Client: I have a 65-residue minibinder and its target, a CoA-binding domain-containing protein from Veillonella.

The target sequence is: MTPKEALTKKVWAVLGATGRKEKFGYKIYACLRDHGYTVYPVNPNVNEIDGATCYASLHDLPEVPEVVDFVVPEAVGLQALDDCKALGISVVWLQPGADKPAVVAKGKELGLEVIQDCVLVQI

The starting binder is: SDPSRTRRRLRGDLERYKAQGMTADEAFNLLLRNASELKGMDRTREGRRALRDLKIYAEVLFSDF

This is the structural model for those sequences.
């Protein structure tokens, strides 16, 4: 799946979203939201971003997202791939720096569609 | 030339520069000086967009999450 094909999907989660507006976890979340996507922010350390509920995990989301955007360190990303598989989430978008070789390899091993690109570039 | 192959190679160069301990600015400036593919790109609208995209990619790559 190409980045442009993934951007036709409407329901997203941003793993590593934050309320700190200088962070790319915020900028990516806000960019998707402001382009009309349904975007669920996910971060166990954050309760709310710009008035929207931030969820502690992918398991807590009110619907299954079509794409999960990864803005997290390697260890968190590796665990979240297992969650994606268990929840039936088939497309994972690894932002620059979240795409360590082990994360990419595990996503492919699990049979997930792995995208290595930046939403801020492709949107 | 193949723009997608060039983009992947330049992104790979940025990853290597980060691994070598460069800052984002050092890595991007080194790429601008040394990559023949980028010479003259600032002269067209399409080339300027590609340079902006590469800079955005570098900034995200070099950020801490």
């Amino acid at each position: 799946m190409t980045p442009k094909e993934a951007l036709t999907k409407k329901v997203w989660a941003v793993l590593g979203a934050t309320g700190r507006k200088e962070k790319f976890g915020y900028k990516i979340y806000a960019c998707l939201r402001d382009h009309g996507y349904t975007v669920y922010p996910v971060n166990p350390n954050v309760n709310e971003i710009d008035g929207a509920t931030c969820y502690a995990s992918l398991h807590d989301l009110p619907e299954v997202p079509e794409v999960v955007d990864f803005v997290v360190p390697e260890a968190v990303g590796l665990q979240a791939l297992d969650d994606c598989k268990a929840l039936g989430i088939s497309v994972v978008w690894l932002q620059p720096g979240a795409d360590k070789p082990a994360v990419v390899a595990k996503g492919k091993e699990l049979g997930l569609e792995v995208i290595q690109d930046c939403v801020l570039v492709q949107i | 030339s193949d723009p997608s192959r060039t983009r992947r190679r330049l992104r790979g160069d940025l990853e290597r520069y980060k691994a070598q301990g460069m800052t984002a600015d050092e890595a991007f400036n080194l790429l601008l000086r040394n990559a023949s593919e980028l010479k003259g790109m600032d002269r067209t609208r399409e080339g300027r967009r590609a340079l902006r995209d590469l800079k955005i990619y570098a900034e995200v790559l070099f950020s801490d999450f």

How does it sit?

Consultant: Every structure and binding outcome here is a prediction, with no measured affinity behind it. The binder leans mainly on its third helix. Its D53 and I56 meet target V121, and I56 also reaches L120. Binder Y57, V60 and L61 gather around target P96, while E59, V60 and S63 lie against target F24. In the tail, F65 rests among target V71, V72, G97 and A98. From the first helix, R11 forms a salt bridge with target D117, and E15 sits near the similarly charged target D99.

Client: Take R11M, I56M, L61P and S63T together. The old residues contact target D117, L120 and V121, P96, and F24, respectively. What happens?

Consultant: Predicted affinity falls sharply relative to the parent sequence, meaning the best design so far. The variant has no reliable placement on the target. Proline may disrupt the third helix, and methionine cannot keep the salt bridge, but no single mutation can be blamed.

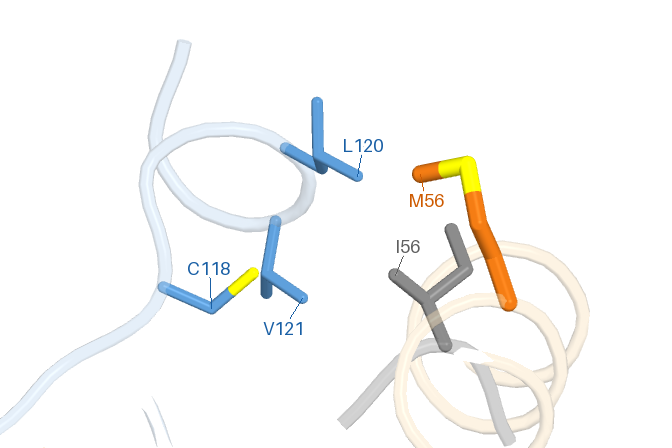
Binder I56M near target C118, L120 and V121, with close-ups using gray for the old side chain, orange for the new and blue for target residues. Here and below, any dashes link polar atoms that lie close in one sampled model; the text follows the consensus of the predictions, so the two can differ.

Client: What about E15Y, D53Y, E59L and S63L? E15 is near target D99, D53 touches V121, and the other two touch F24.

Consultant: Predicted binding is much weaker. The binder shifts, with Y15 against target K100, Y53 against D117, C118 and V121, and Y57 hydrogen bonding to D99. Neither new leucine holds a contact, L61 leaves target P96, and F65 leaves A98. The new contacts apparently fail to repay the lost nonpolar packing.

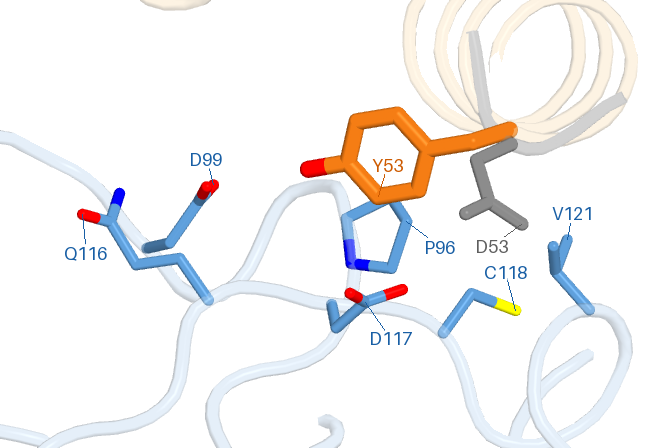
Binder D53Y near target D117, C118 and V121, with the old binder overlaid on the new pose.

Client: And F65L alone, where the tail's ring meets target V71, V72, G97 and A98?

Consultant: It underperforms badly in silico, and no dependable pose emerges. Leucine is still hydrophobic, so its shorter, branched shape may be a poor fit between these target loops.

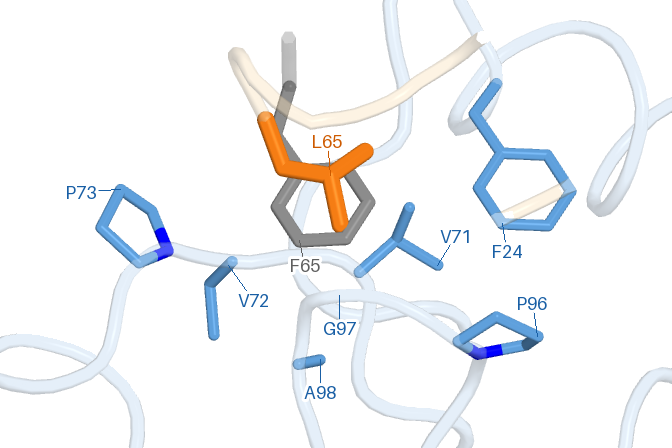
Binder F65L beside target V71, V72, G97 and A98.

Client: Another variant combines E15G, E59M, V60L and D64G. E15 neighbors target D99, E59 touches F24, V60 touches F24 and P96, and D64 has no regular partner.

Consultant: The predicted effect is strongly negative. Without a trustworthy pose, contacts cannot explain it. The glycines might loosen the first helix and the tail, though their effect is not isolated.

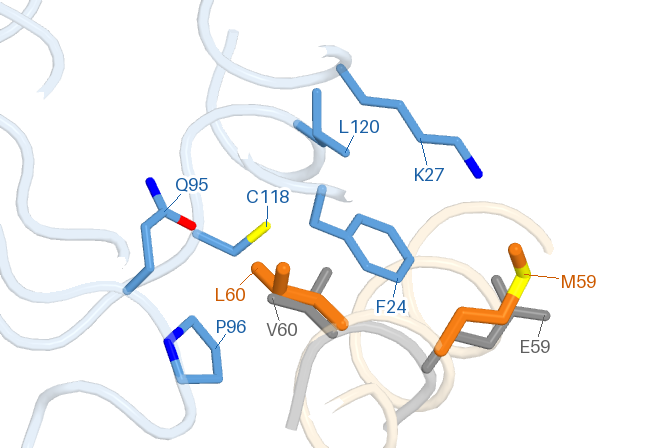
Binder V60L and E59M near target F24, K27 and P96.

Client: What does D64P do? That tail aspartate makes no lasting contact with the target.

Consultant: Predicted affinity rises, and this variant becomes the parent sequence. P64 settles against target G97, although I56 loses target L120, and E59 and S63 lose F24. Proline restricts the backbone and may help position neighboring F65 in this version of the binder.

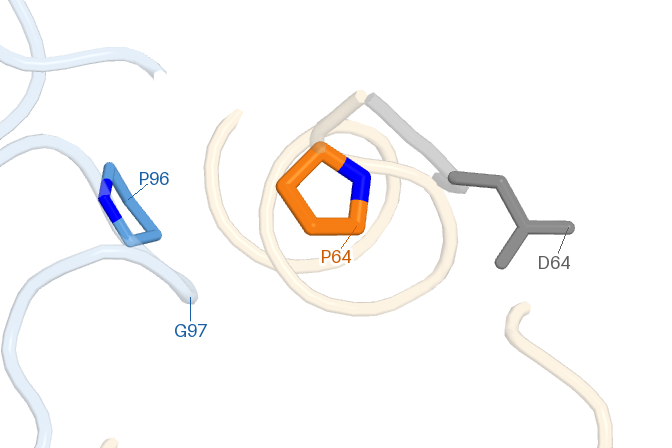
Binder D64P beside target P96 and G97, with the old binder overlaid on the new pose.

Client: On that parent, consider D53F, I56K, Y57F and V60T. D53 and I56 touch target V121, Y57 touches P96, and V60 touches F24, P96 and C118.

Consultant: Predicted binding is far weaker, with no convincing bound arrangement. Placing a charged lysine against the target's hydrophobic V121 is a plausible cause, but the other mutations could contribute.

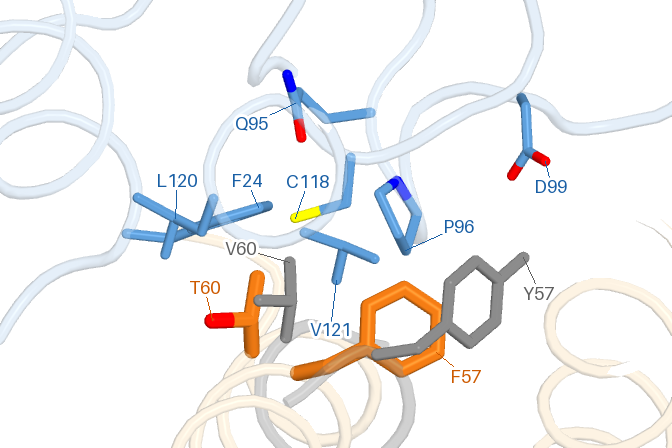
Binder V60T and Y57F near target F24, P96 and C118.

Client: How about T6L, L14F, L31V and V60M? Of the old residues, only V60 consistently meets the target, at F24, P96 and C118.

Consultant: This variant outperforms the parent sequence in silico, and all four mutations carry forward. M60 keeps those partners and extends to target I28 and Q95. The first helix also changes its contacts: S4 hydrogen bonds to target Q122, R7 meets V121, R11 switches its salt bridge from D117 to D99, and E15 is no longer close to D99. The benefit could come from methionine's reach, better charge pairing or changes within the binder.

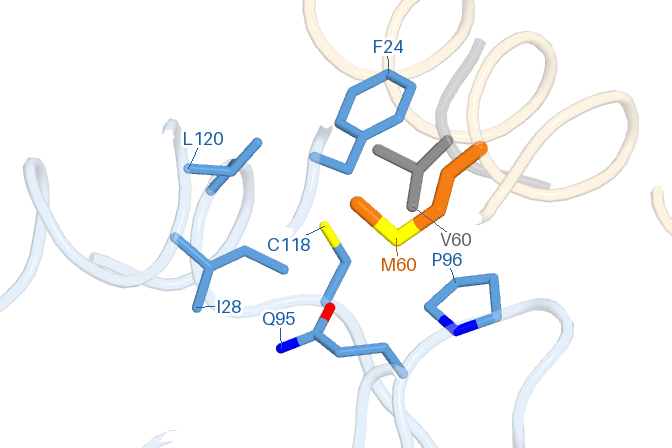
Binder V60M among target F24, I28, Q95, P96 and C118.

Client: Binder R7 now lies against target V121. What follows from R7W?

Consultant: The predicted effect is positive, so W7 joins the parent sequence. The tryptophan itself only grazes target P96. Elsewhere, binder P3 meets target V121, and S4 and Y57 hydrogen bond to D117, while Y57 and L61 give up their packing against P96. The gain is probably indirect, with the bulky ring adjusting how the helices sit.

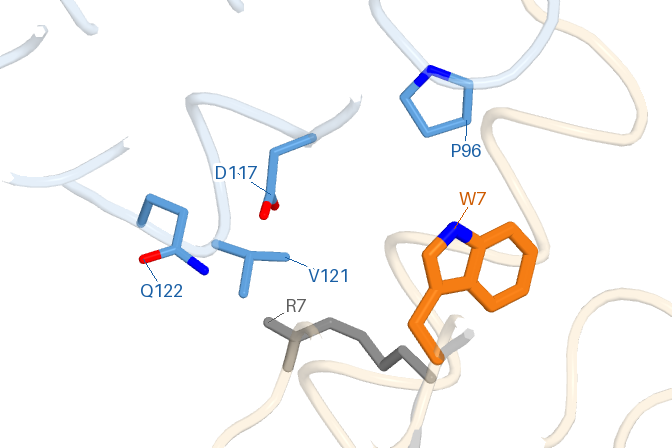
Binder R7W near target P96, D117, V121 and Q122.

Client: Suppose M60V restores the valine, replacing a side chain that touches target F24, I28, Q95 and P96?

Consultant: Predicted affinity is about the same, and the parent sequence keeps M60. Valine holds just F24 and P96, while binder L61 returns to target P96. Methionine's extra reach therefore seems dispensable here.

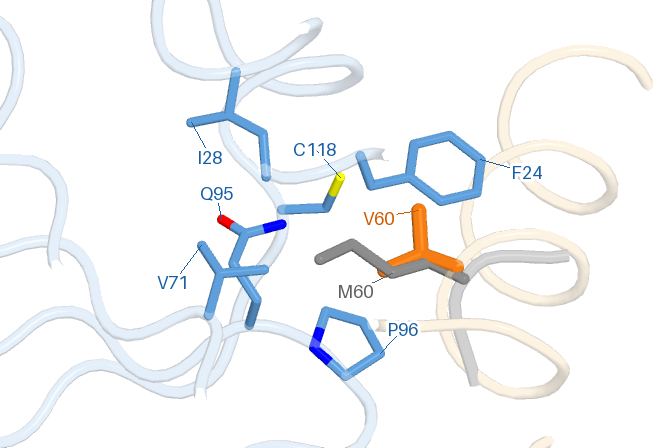
Binder M60V near target F24, I28, Q95 and P96.

Client: Now take R11P, E59M, S63T and F65W. R11 pairs with target D99, E59 touches F24, and S63 skims it. F65 contacts target V71, V72, P73 and A98, with a backbone hydrogen bond to K23.

Consultant: Predicted affinity falls steeply. P11 loses the salt bridge, and S4 loses its bond to target Q122. M59 and T63 behave much like their predecessors. W65 gains target G97 but loses V71 and the K23 bond. A proline within the first helix and an oversized ring in the tail are both reasonable suspects.

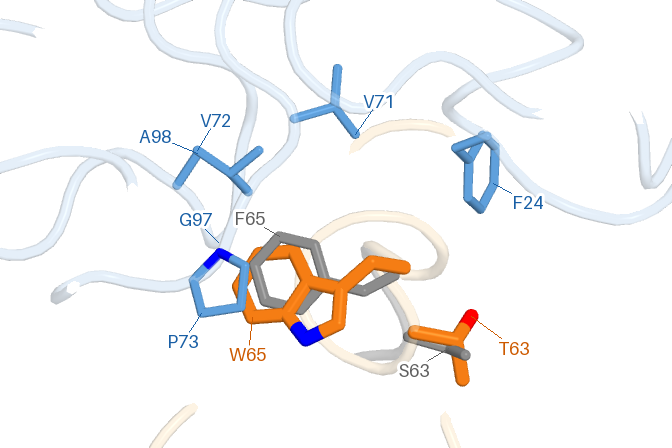
Binder F65W and S63T near target F24, V71, V72, P73 and A98.

Client: What of L30A, V31L, M60V and P64D? The first two are second-helix positions without stable target contacts. M60 touches target F24, I28, Q95 and P96, and P64 touches G97.

Consultant: The predicted effect is roughly neutral, so the parent sequence stands. V60 retains F24 and P96, and the other new residues have no consistent partner. Binder L61 picks up target P96, S63 picks up F24, and F65 trades P73 for G97. Neighbors may be compensating for the lost packing.

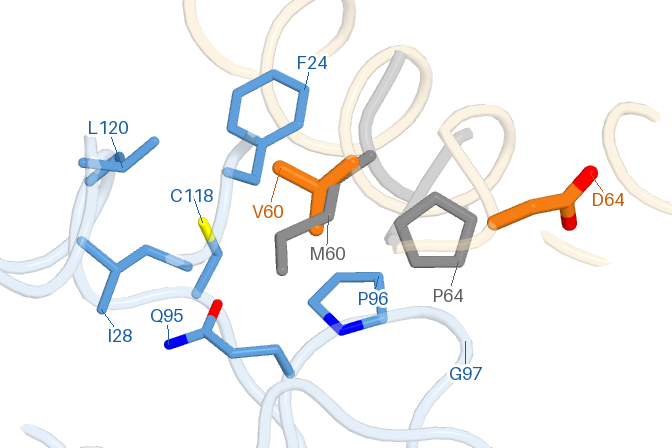
Binder M60V and P64D near target F24, P96 and G97.

Client: And F65M? The phenylalanine has its backbone bond to target K23 and its ring among V71, V72, P73 and A98.

Consultant: Predicted binding hardly changes, and F65 stays. Methionine keeps the nonpolar contacts and adds target G97, without the K23 bond. Binder S63 gains target F24, while P64 loses G97. A long, flexible chain can apparently stand in for the ring. Leucine's poor showing comes from a different parent sequence, so shape may not be the whole difference.

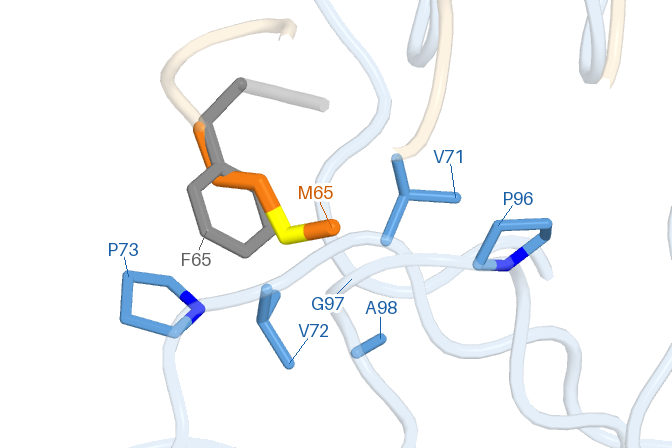
Binder F65M among target V71, V72, P73, G97 and A98.

Client: Binder I56 rests on target L120 and V121. How does I56E fare?

Consultant: It underperforms the parent sequence by a wide margin in silico, and its position on the target becomes uncertain. Burying a carboxylate against these hydrocarbon side chains would probably strip away its water with no polar partner in return.

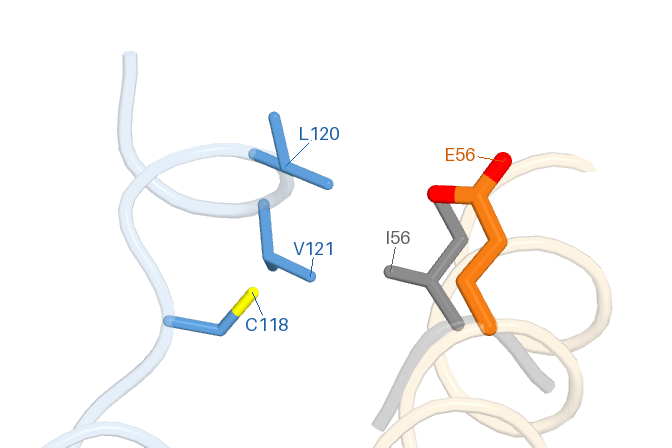
Binder I56E near target C118, L120 and V121, with the variant overlaid on the earlier design's pose.

Client: How does I56L fare, at that same contact with target L120 and V121?

Consultant: Predicted affinity holds about level, and I56 is retained. Leucine keeps both partners and also reaches target F24. Together with the glutamate result, this suggests that hydrophobic character matters more here than exact branching.

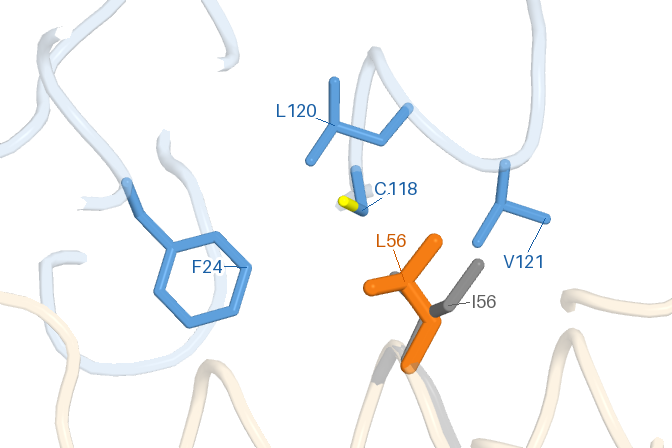
Binder I56L beside target F24, L120 and V121.

Client: What about P64D alone, removing the proline that touches target G97?

Consultant: The two perform comparably in silico, so P64 remains. Aspartate finds no stable partner and F65 loses target P73, but Y57 gains P96, and M60 gains C118 and L120. Proline's earlier advantage seems to depend on context, and the mutations adopted since may make it redundant.

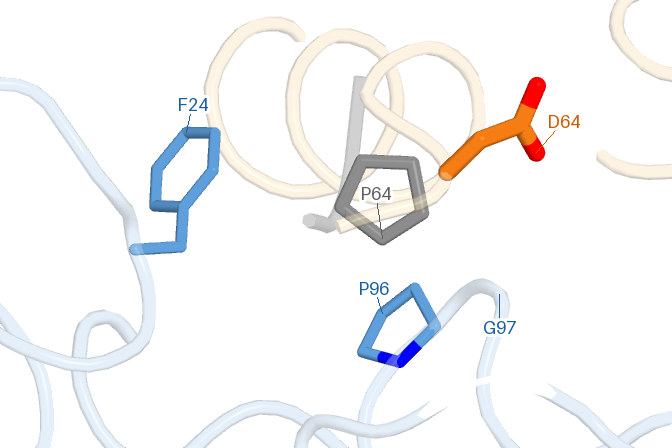
Binder P64D near target F24, P96 and G97.

Client: Consider R9A, D42E, M60V and L61M. R9 and D42 have no persistent target contacts, M60 meets target F24, I28, Q95 and P96, and L61 just brushes P96 and G97.

Consultant: There is little change in predicted binding, and none of these carries forward. A9 and E42 stay unengaged, V60 holds target F24 and P96, and M61 rests on P96. That nonpolar patch presumably remains adequately covered.

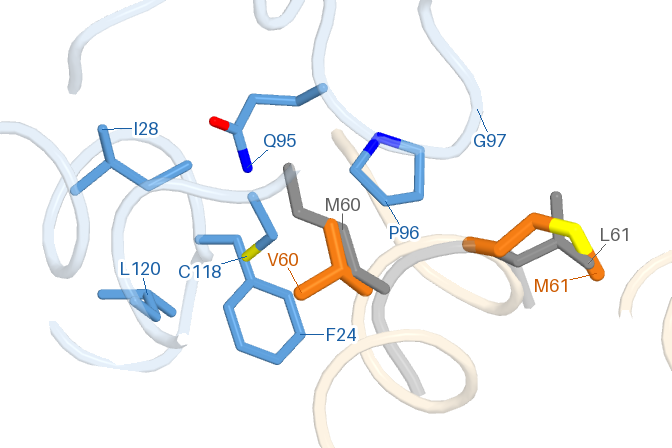
Binder M60V and L61M near target F24, P96 and G97.

Client: And M60T, again replacing the contact with target F24, I28, Q95 and P96?

Consultant: Predicted affinity is essentially unchanged, and the parent sequence stays. Threonine touches only P96, which binder L61 also regains. Position 60 appears tolerant even of a small polar residue, which hints that V60T is not the main problem in the earlier variant containing I56K, although the parents differ.

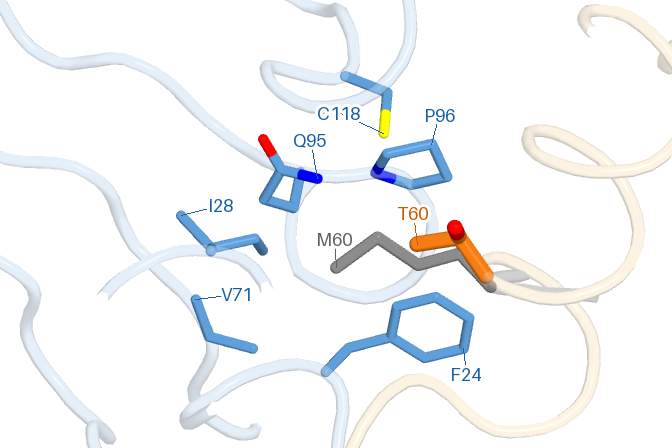
Binder M60T near target F24, I28, Q95 and P96.

Client: Which design comes out best overall?

Consultant: The one carrying T6L, R7W, L14F, L31V, V60M and D64P, whose predicted binding is far stronger than the starting design's and whose interface is modelled with confidence.

Its sequence is: SDPSRLWRRLRGDFERYKAQGMTADEAFNLVLRNASELKGMDRTREGRRALRDLKIYAEMLFSPF

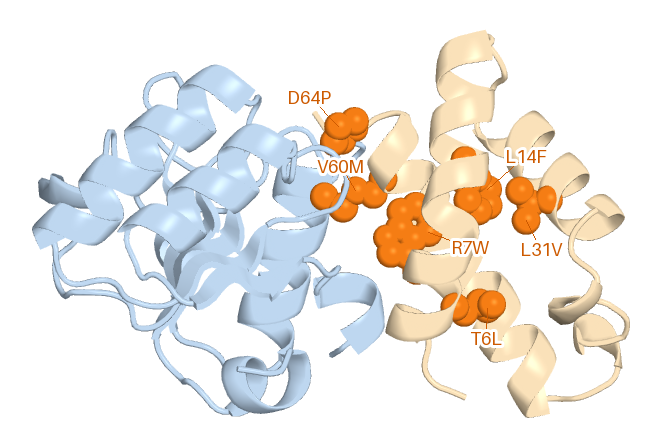
The whole final complex, with the target pale blue, the binder pale orange and side chains that differ from the start as orange spheres.

Client: So what does this target want from a binder?

Consultant: The predictions favor a hydrophobic face along the third helix and tail. Binder position 56 needs a nonpolar side chain, such as isoleucine or leucine, against target L120 and V121. Position 65 suits phenylalanine or methionine among target V71, V72, P73 and A98. Position 60 covers target P96 and accepts methionine, valine or threonine, while proline at 64 helps the starting design but is optional later.

Polar contacts border that face in the best design: binder S4 with target D117 and Q122, Y57 with D117, and R11 with D99. Tryptophan is favored at binder position 7, probably for indirect reasons.

The predictions argue against charge at 56 and, at least in the starting design, leucine at 65. Prolines within the contacting helices and added glycines also look risky, though that evidence comes only from combined mutations. Extra contacts alone do not ensure stronger predicted binding.